The target was the bacterial peptidoglycan-associated lipoprotein Pal.

Target sequence: MLDTVYFDFDQSYIREDQTAALERNLAWMRQNPNAPIRIEGHCDERGTEEYNLALGDRRADAVRSWMIDHGVDASRMQSVSKGEVEPADPGHDESAWAKNRRAEFLVLE

Starting minibinder sequence: GIEELAEELEKELKEKFKKEFEKVKGDPELEKFFKFVEEHHLEELKKLAKEYPDDPEALRKIFRSRLEEALATSEQYRRKRRREERRRRRRRR

Backbone model:
Amino acid sequence: MLDTVYFDFDQSYIREDQTAALERNLAWMRQNPNAPIRIEGHCDERGTEEYNLALGDRRADAVRSWMIDHGVDASRMQSVSKGEVEPADPGHDESAWAKNRRAEFLVLE
Amino acid sequence: GIEELAEELEKELKEKFKKEFEKVKGDPELEKFFKFVEEHHLEELKKLAKEYPDDPEALRKIFRSRLEEALATSEQYRRKRRREERRRRRRRR
Repeated sequence: MLDTVYFDFDQSYIREDQTAALERNLAWMRQNPNAPIRIEGHCDERGTEEYNLALGDRRADAVRSWMIDHGVDASRMQSVSKGEVEPADPGHDESAWAKNRRAEFLVLE
Repeated sequence: GIEELAEELEKELKEKFKKEFEKVKGDPELEKFFKFVEEHHLEELKKLAKEYPDDPEALRKIFRSRLEEALATSEQYRRKRRREERRRRRRRR
């Protein structure tokens, strides 16, 4: 099971409290060397769709770059932005928005 | 002190967002959003100054990093729009 990584509003840097999740995902990927991965970047609803597509790209790229820096072959990973259009929680408050500001790891095939 | 640094960083934020407003002038949805983003980062600066009252280097580093991230996202968005506008012009031919 691959863990989700969360972000602060309007940010794509990886918070230190999220590195444990990344390390668990790294361990999983090392144990499953033939599994191709999609990293999806997501945003909360605030802003425009086009802006949030760009922010989601940055979030997915930050996570992908972290994995590359820790030895994962770049060819195993694609990064994709979903912007604001696939919320984990469709609510309109900080509790929902915090859940939506995220990067998800999806196993392909 | 930390209060003087916070005033310096507030000025830096406002100056950079003034430049961003000029780049999105004429797009009322983005203008409204960037005003909200500016206000958000001003409030976050106040919170960070309280979290790091005796560590001005941490305050400066963390806040500037967050500001750089926001500005980079804006630049990436504008680059994507220019590419899409060029593609639309070419297809209309």

All structures and outcomes here were computed, not measured, with each effect judged by comparing predicted interfaces.

## Mutant 1: H40→R, E69→D, K80→R

With H40→R, E69→D and K80→R, the binder scored far above the start and became the working design. D69 kept the hydrogen bond to Pal's S12 and the salt bridge to its R58, and added hydrogen bonds to the target backbone at S12 and Y13. The shorter acid may fit this loop better, though it was not tested alone. R40 stayed on Pal's F9, despite the like charge of nearby R46, and R80 kept the salt bridge to Pal's D57.

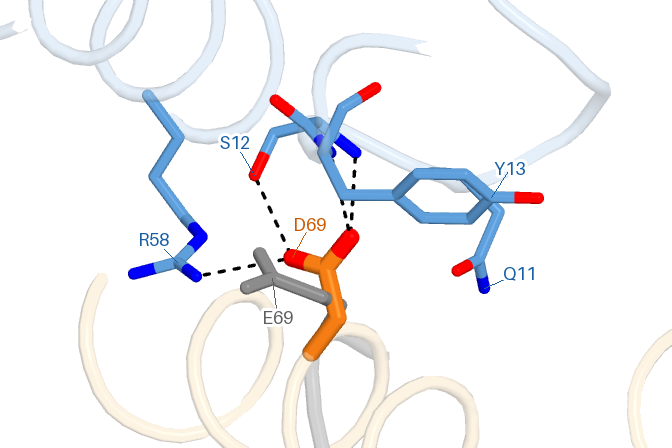
E69→D beside Pal's Q11, S12, Y13 and R58, with the old side chain gray, the new one orange and target residues blue. Dashes in these pictures mark polar contacts in a single prediction; the text follows the consensus of the predictions, so the two can differ.

## Mutant 2: L30→T, F36→I

L30→T with F36→I gave a poorer predicted binder and was dropped. Position 30 only grazed Pal's T48 either way, while I36 lost the contact that F36 had made with Pal's F9. Either mutation could have been responsible.

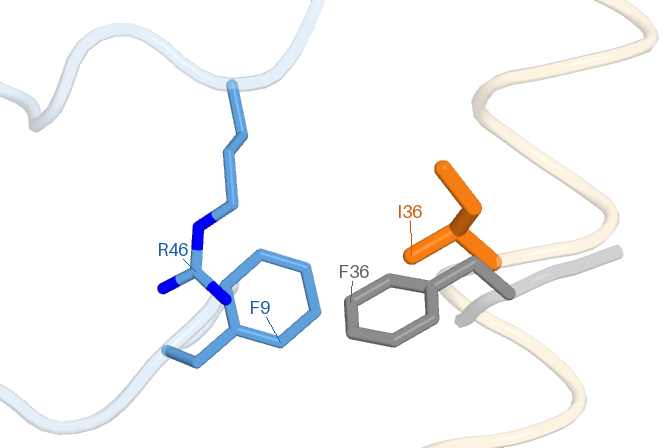
F36→I near Pal's F9 and R46.

## Mutant 3: E44→N

E44→N was expected to help and joined the working design. Neither side chain had a lasting contact with Pal. The binder's F33 gained packing against Pal's D10, but the contacts did not explain how removing this charge helped.

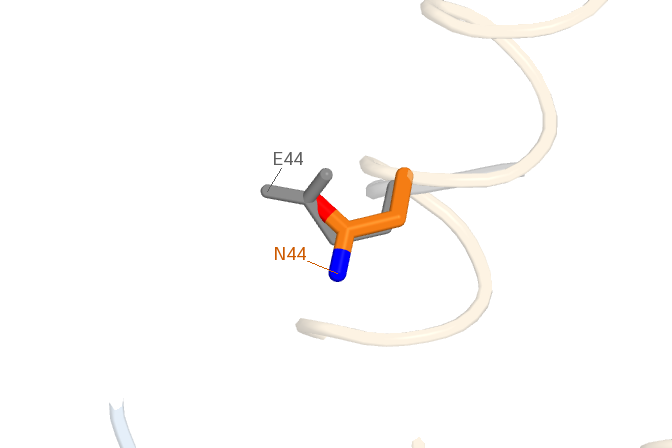
E44→N, with no target residue close enough to draw.

## Mutant 4: V37→E, R66→Q, Q76→V

The combination of V37→E, R66→Q and Q76→V scored far below the working design, and could not be placed reliably on Pal. Previously, V37 had rested on the target's F9 and D10, R66 had hydrogen-bonded to its Q11 and Y13, and Q76 had lain against its A54 and R58.

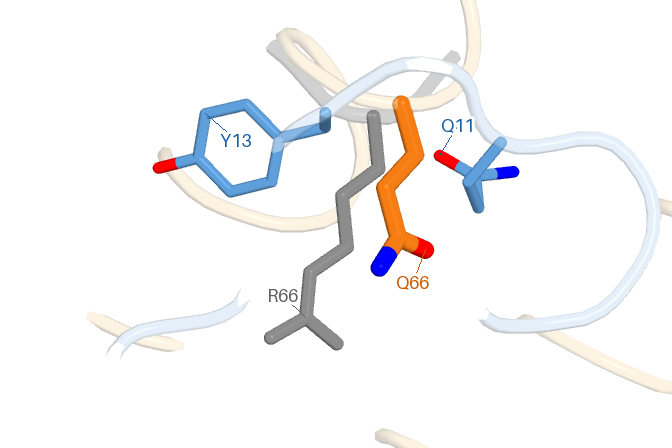
R66→Q beside Pal's Q11 and Y13.

## Mutant 5: V37→E

V37→E alone was also a far poorer predicted binder, again with no dependable placement. This mutation was therefore enough to disrupt the modelled complex. Glutamate probably put a charge where valine had covered Pal's F9, right beside the target's acidic D10.

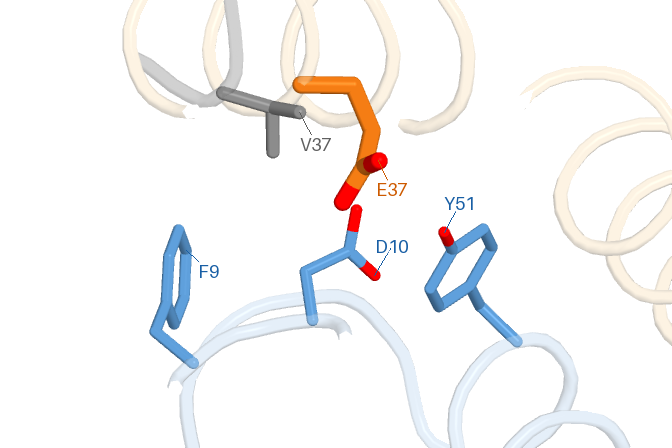
V37→E laid onto the working design's pose, near Pal's F9, D10 and Y51.

## Mutant 6: E29→Q

E29→Q scored above the working design and was kept. Q29 still leaned on Pal's T48 and added a hydrogen bond to the backbone of its G47. An amide can donate hydrogen bonds where a carboxylate cannot, which may explain the gain.

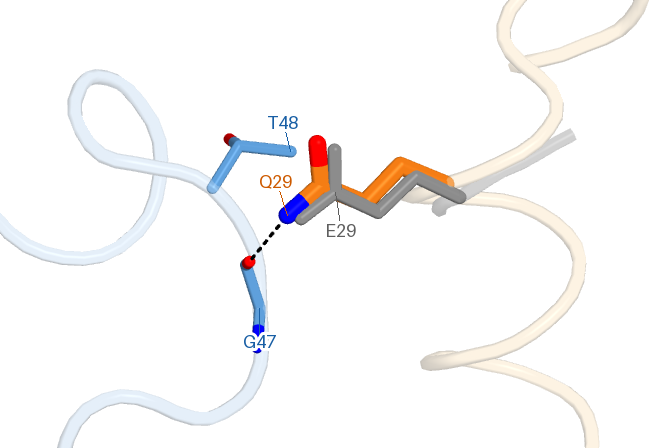
E29→Q beside Pal's G47 and T48.

## Mutant 7: A72→K, Y77→V

Together, A72→K and Y77→V were expected to hurt greatly. K72 pressed against Pal's R58, bringing positive charges together. V77 still touched Pal's E50 and Y51, but offered less surface than a ring. Either could have contributed, and the binder's Q29 also lost its hydrogen bond to the target.

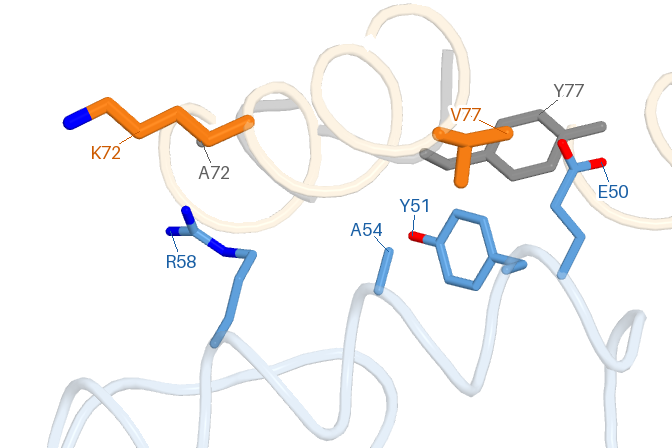
Y77→V and A72→K among Pal's E50, Y51, A54 and R58.

## Mutant 8: F36→K, V37→E, Y77→V

F36→K, V37→E and Y77→V made a much poorer predicted binder, whose position on Pal was uncertain. The old residues had covered the target's F9, D10, E50 and Y51. Since V37→E had done similar damage alone, this mutant said little about the other mutations.

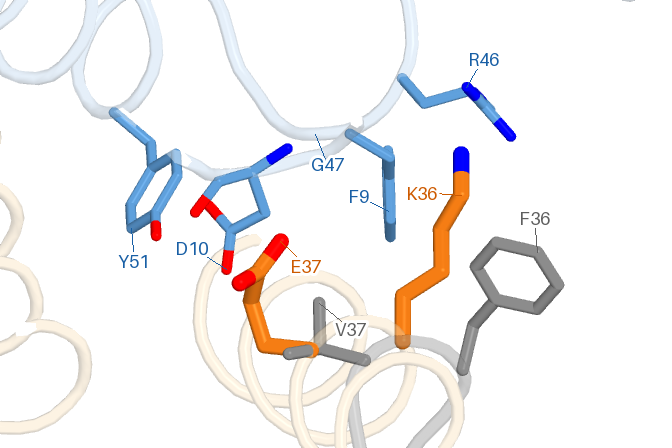
V37→E and F36→K laid onto the working design's pose, near Pal's F9, D10, R46 and Y51.

## Mutant 9: F36→I, R80→Q

F36→I with R80→Q was a better predicted binder, and both were carried forward. Q80 stayed against Pal's A54 and traded the salt bridge with its D57 for a hydrogen bond. Unlike in mutant 2, I36 held contact with Pal's F9. The same mutation thus appeared in both a loss and a gain, so its own effect remained unknown.

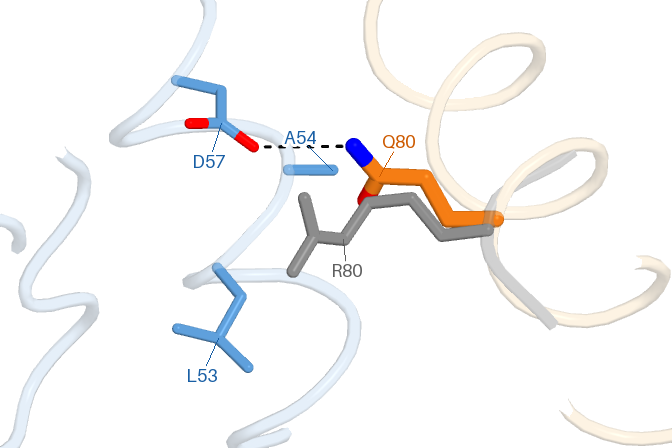
R80→Q beside Pal's L53, A54 and D57.

## Mutant 10: H41→N, Q76→L

The mutant carrying H41→N and Q76→L scored far below the working design and gave no trustworthy complex. H41 had only brushed Pal's Q11, while Q76 had lain against its R58. Leucine may suit that charged neighbour badly, but the mutations were not separated.

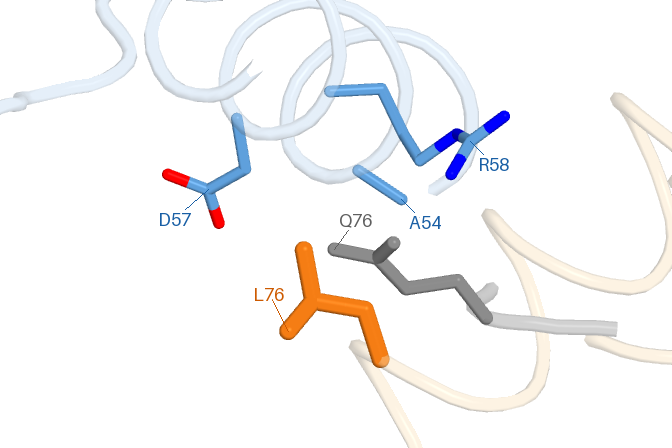
Q76→L near Pal's A54, D57 and R58.

## Mutant 11: V37→T

V37→T was expected to hurt severely. Threonine kept contact with Pal's D10 but lost its F9. Because threonine is nearly valine's shape, with a hydroxyl replacing a methyl, this result and V37→E together suggested that the site needed a nonpolar side chain.

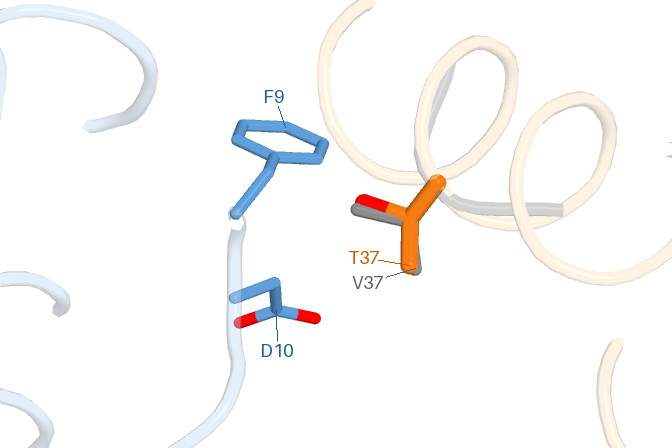
V37→T beside Pal's F9 and D10.

## Mutant 12: R66→Y

R66→Y scored below the working design. The binder's backbone hydrogen bond to Pal's Q11 survived, and the ring lay against the target's Q11 and Y13, but the hydrogen bond to Y13 disappeared. Packing apparently did not make up for it.

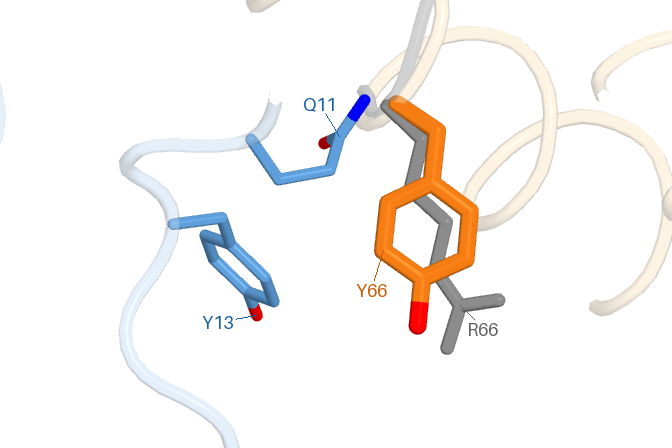
R66→Y beside Pal's Q11 and Y13.

## Mutant 13: L30→Q

L30→Q produced a far poorer predicted binder. Leucine had nestled against Pal's T48 and Y51, whereas glutamine hydrogen-bonded to T48 and left Y51. The neighbouring Q29 also lost its bond to Pal's G47. The new polar contact seemed a poor trade for nonpolar packing.

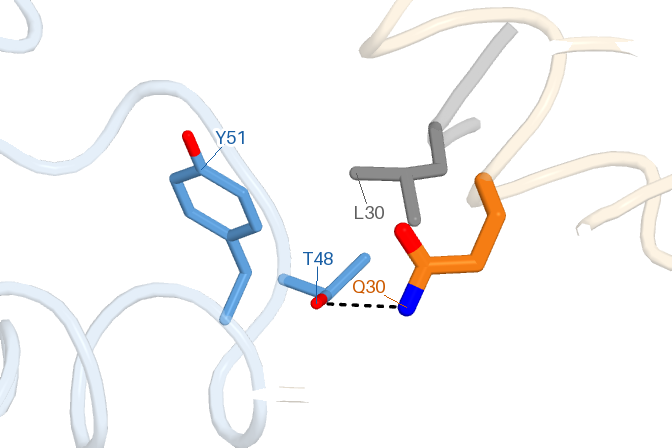
L30→Q near Pal's T48 and Y51.

## Mutant 14: I36→Y, A72→S, R81→L

Combining I36→Y, A72→S and R81→L was expected to hurt a great deal. Yet Y36 kept Pal's F9 and added a hydrogen bond to its R46, S72 remained marginal, and L81 settled against Pal's E50. The binder's F33 lost contact with Pal's D10, but the contacts did not readily explain so large a drop.

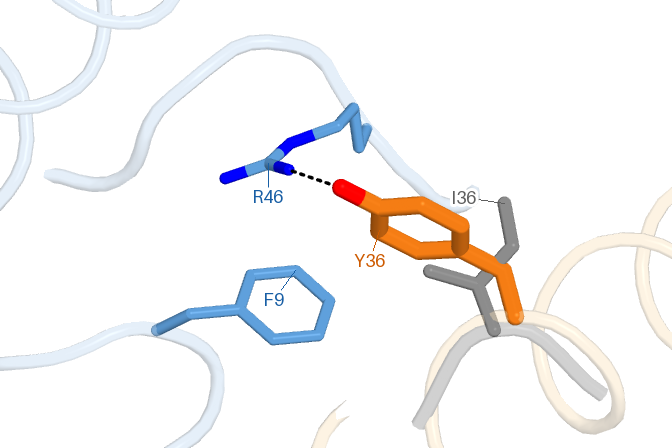
I36→Y beside Pal's F9 and R46.

## Mutant 15: A70→I

With A70→I, the binder scored below the working design. Both side chains only skimmed Pal's D10, Q11 and Y51, so the extra bulk bought no firm contact and the cause of the loss was unclear.

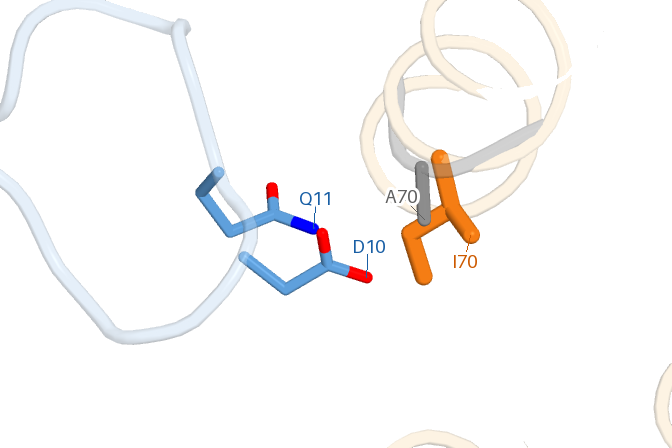
A70→I near Pal's D10 and Q11.

## Mutant 16: Y77→W

Y77→W was a poorer predicted binder. Tryptophan met Pal's E50 and Y51 just as tyrosine had. The larger ring may have fitted less well, though the contacts showed no difference.

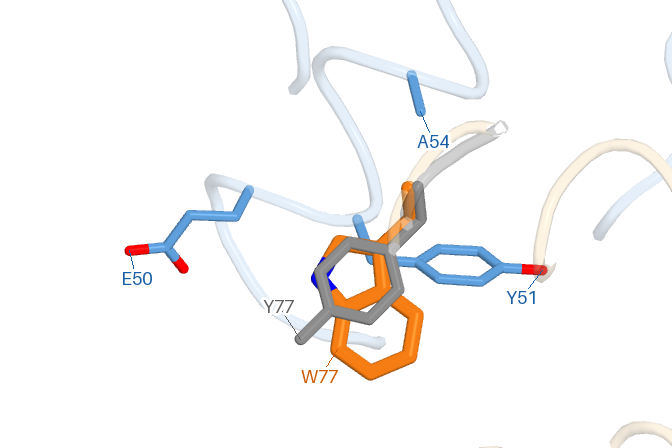
Y77→W beside Pal's E50, Y51 and A54.

## Mutant 17: D69→I, A72→D

D69→I with A72→D scored far below the working design and left the binding geometry unresolved. Isoleucine could supply neither D69's hydrogen bonds to Pal's S12 and Y13 nor its salt bridge to Pal's R58. That was the likelier cause, since A72 had hardly reached the target, but neither mutation was tested alone.

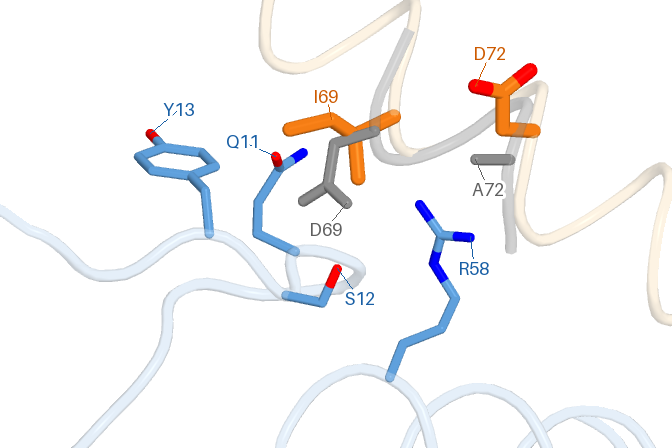
D69→I and A72→D near Pal's Q11, S12, Y13 and R58.

## Mutant 18: Y77→V, R81→K

Y77→V with R81→K was expected to hurt badly. K81 formed a salt bridge with Pal's E50 and V77 stayed on its E50 and Y51, but the binder's Q80 lost hold of the target's A54 and D57. Every mutant containing Y77→V fared far worse, which cast suspicion on valine without isolating it.

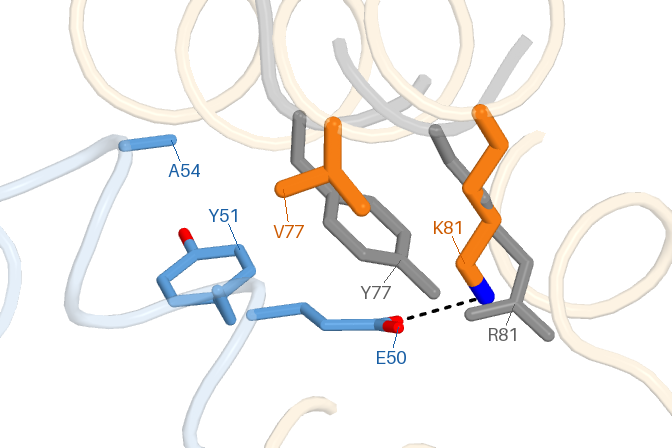
Y77→V and R81→K near Pal's E50, Y51 and A54.

## The final design

Mutant 9 was the best overall and scored far above the start, with a confidently predicted interface. It carried E29→Q, F36→I, H40→R, E44→N, E69→D and K80→Q, the last by way of arginine.

Final sequence: GIEELAEELEKELKEKFKKEFEKVKGDPQLEKFFKIVEERHLENLKKLAKEYPDDPEALRKIFRSRLEDALATSEQYRRQRRREERRRRRRRR

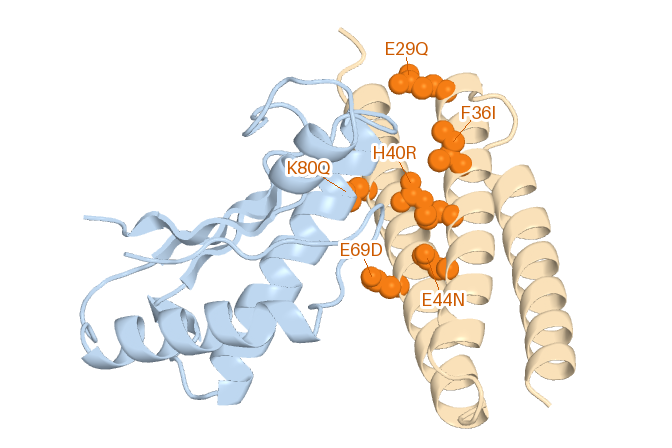
The final complex, with Pal pale blue, the binder pale orange and side chains that differ from the start as orange spheres.

## What Pal wanted from a binder

The predictions favored a nonpolar face on the binder's second helix, with L30, F33, F34, I36 and V37 covering the patch around Pal's F9 and Y51. At its edge, they preferred a neutral amide at position 29, within reach of the backbone of Pal's G47.

On the third helix, the favored design was more polar. The short acid D69 engaged Pal's S12, Y13 and R58, while R66, T73 and Q80 hydrogen-bonded to the target's Y13, R58 and D57, respectively. Tyrosine was the preferred residue at position 77, against Pal's E50 and Y51.

The predictions argued most clearly against polar side chains at binder positions 30 and 37, and also against tyrosine at 66 and extra bulk at 70 or 77. On evidence from combined mutations only, they disfavored shrinking Y77 or making D69 or Q76 nonpolar.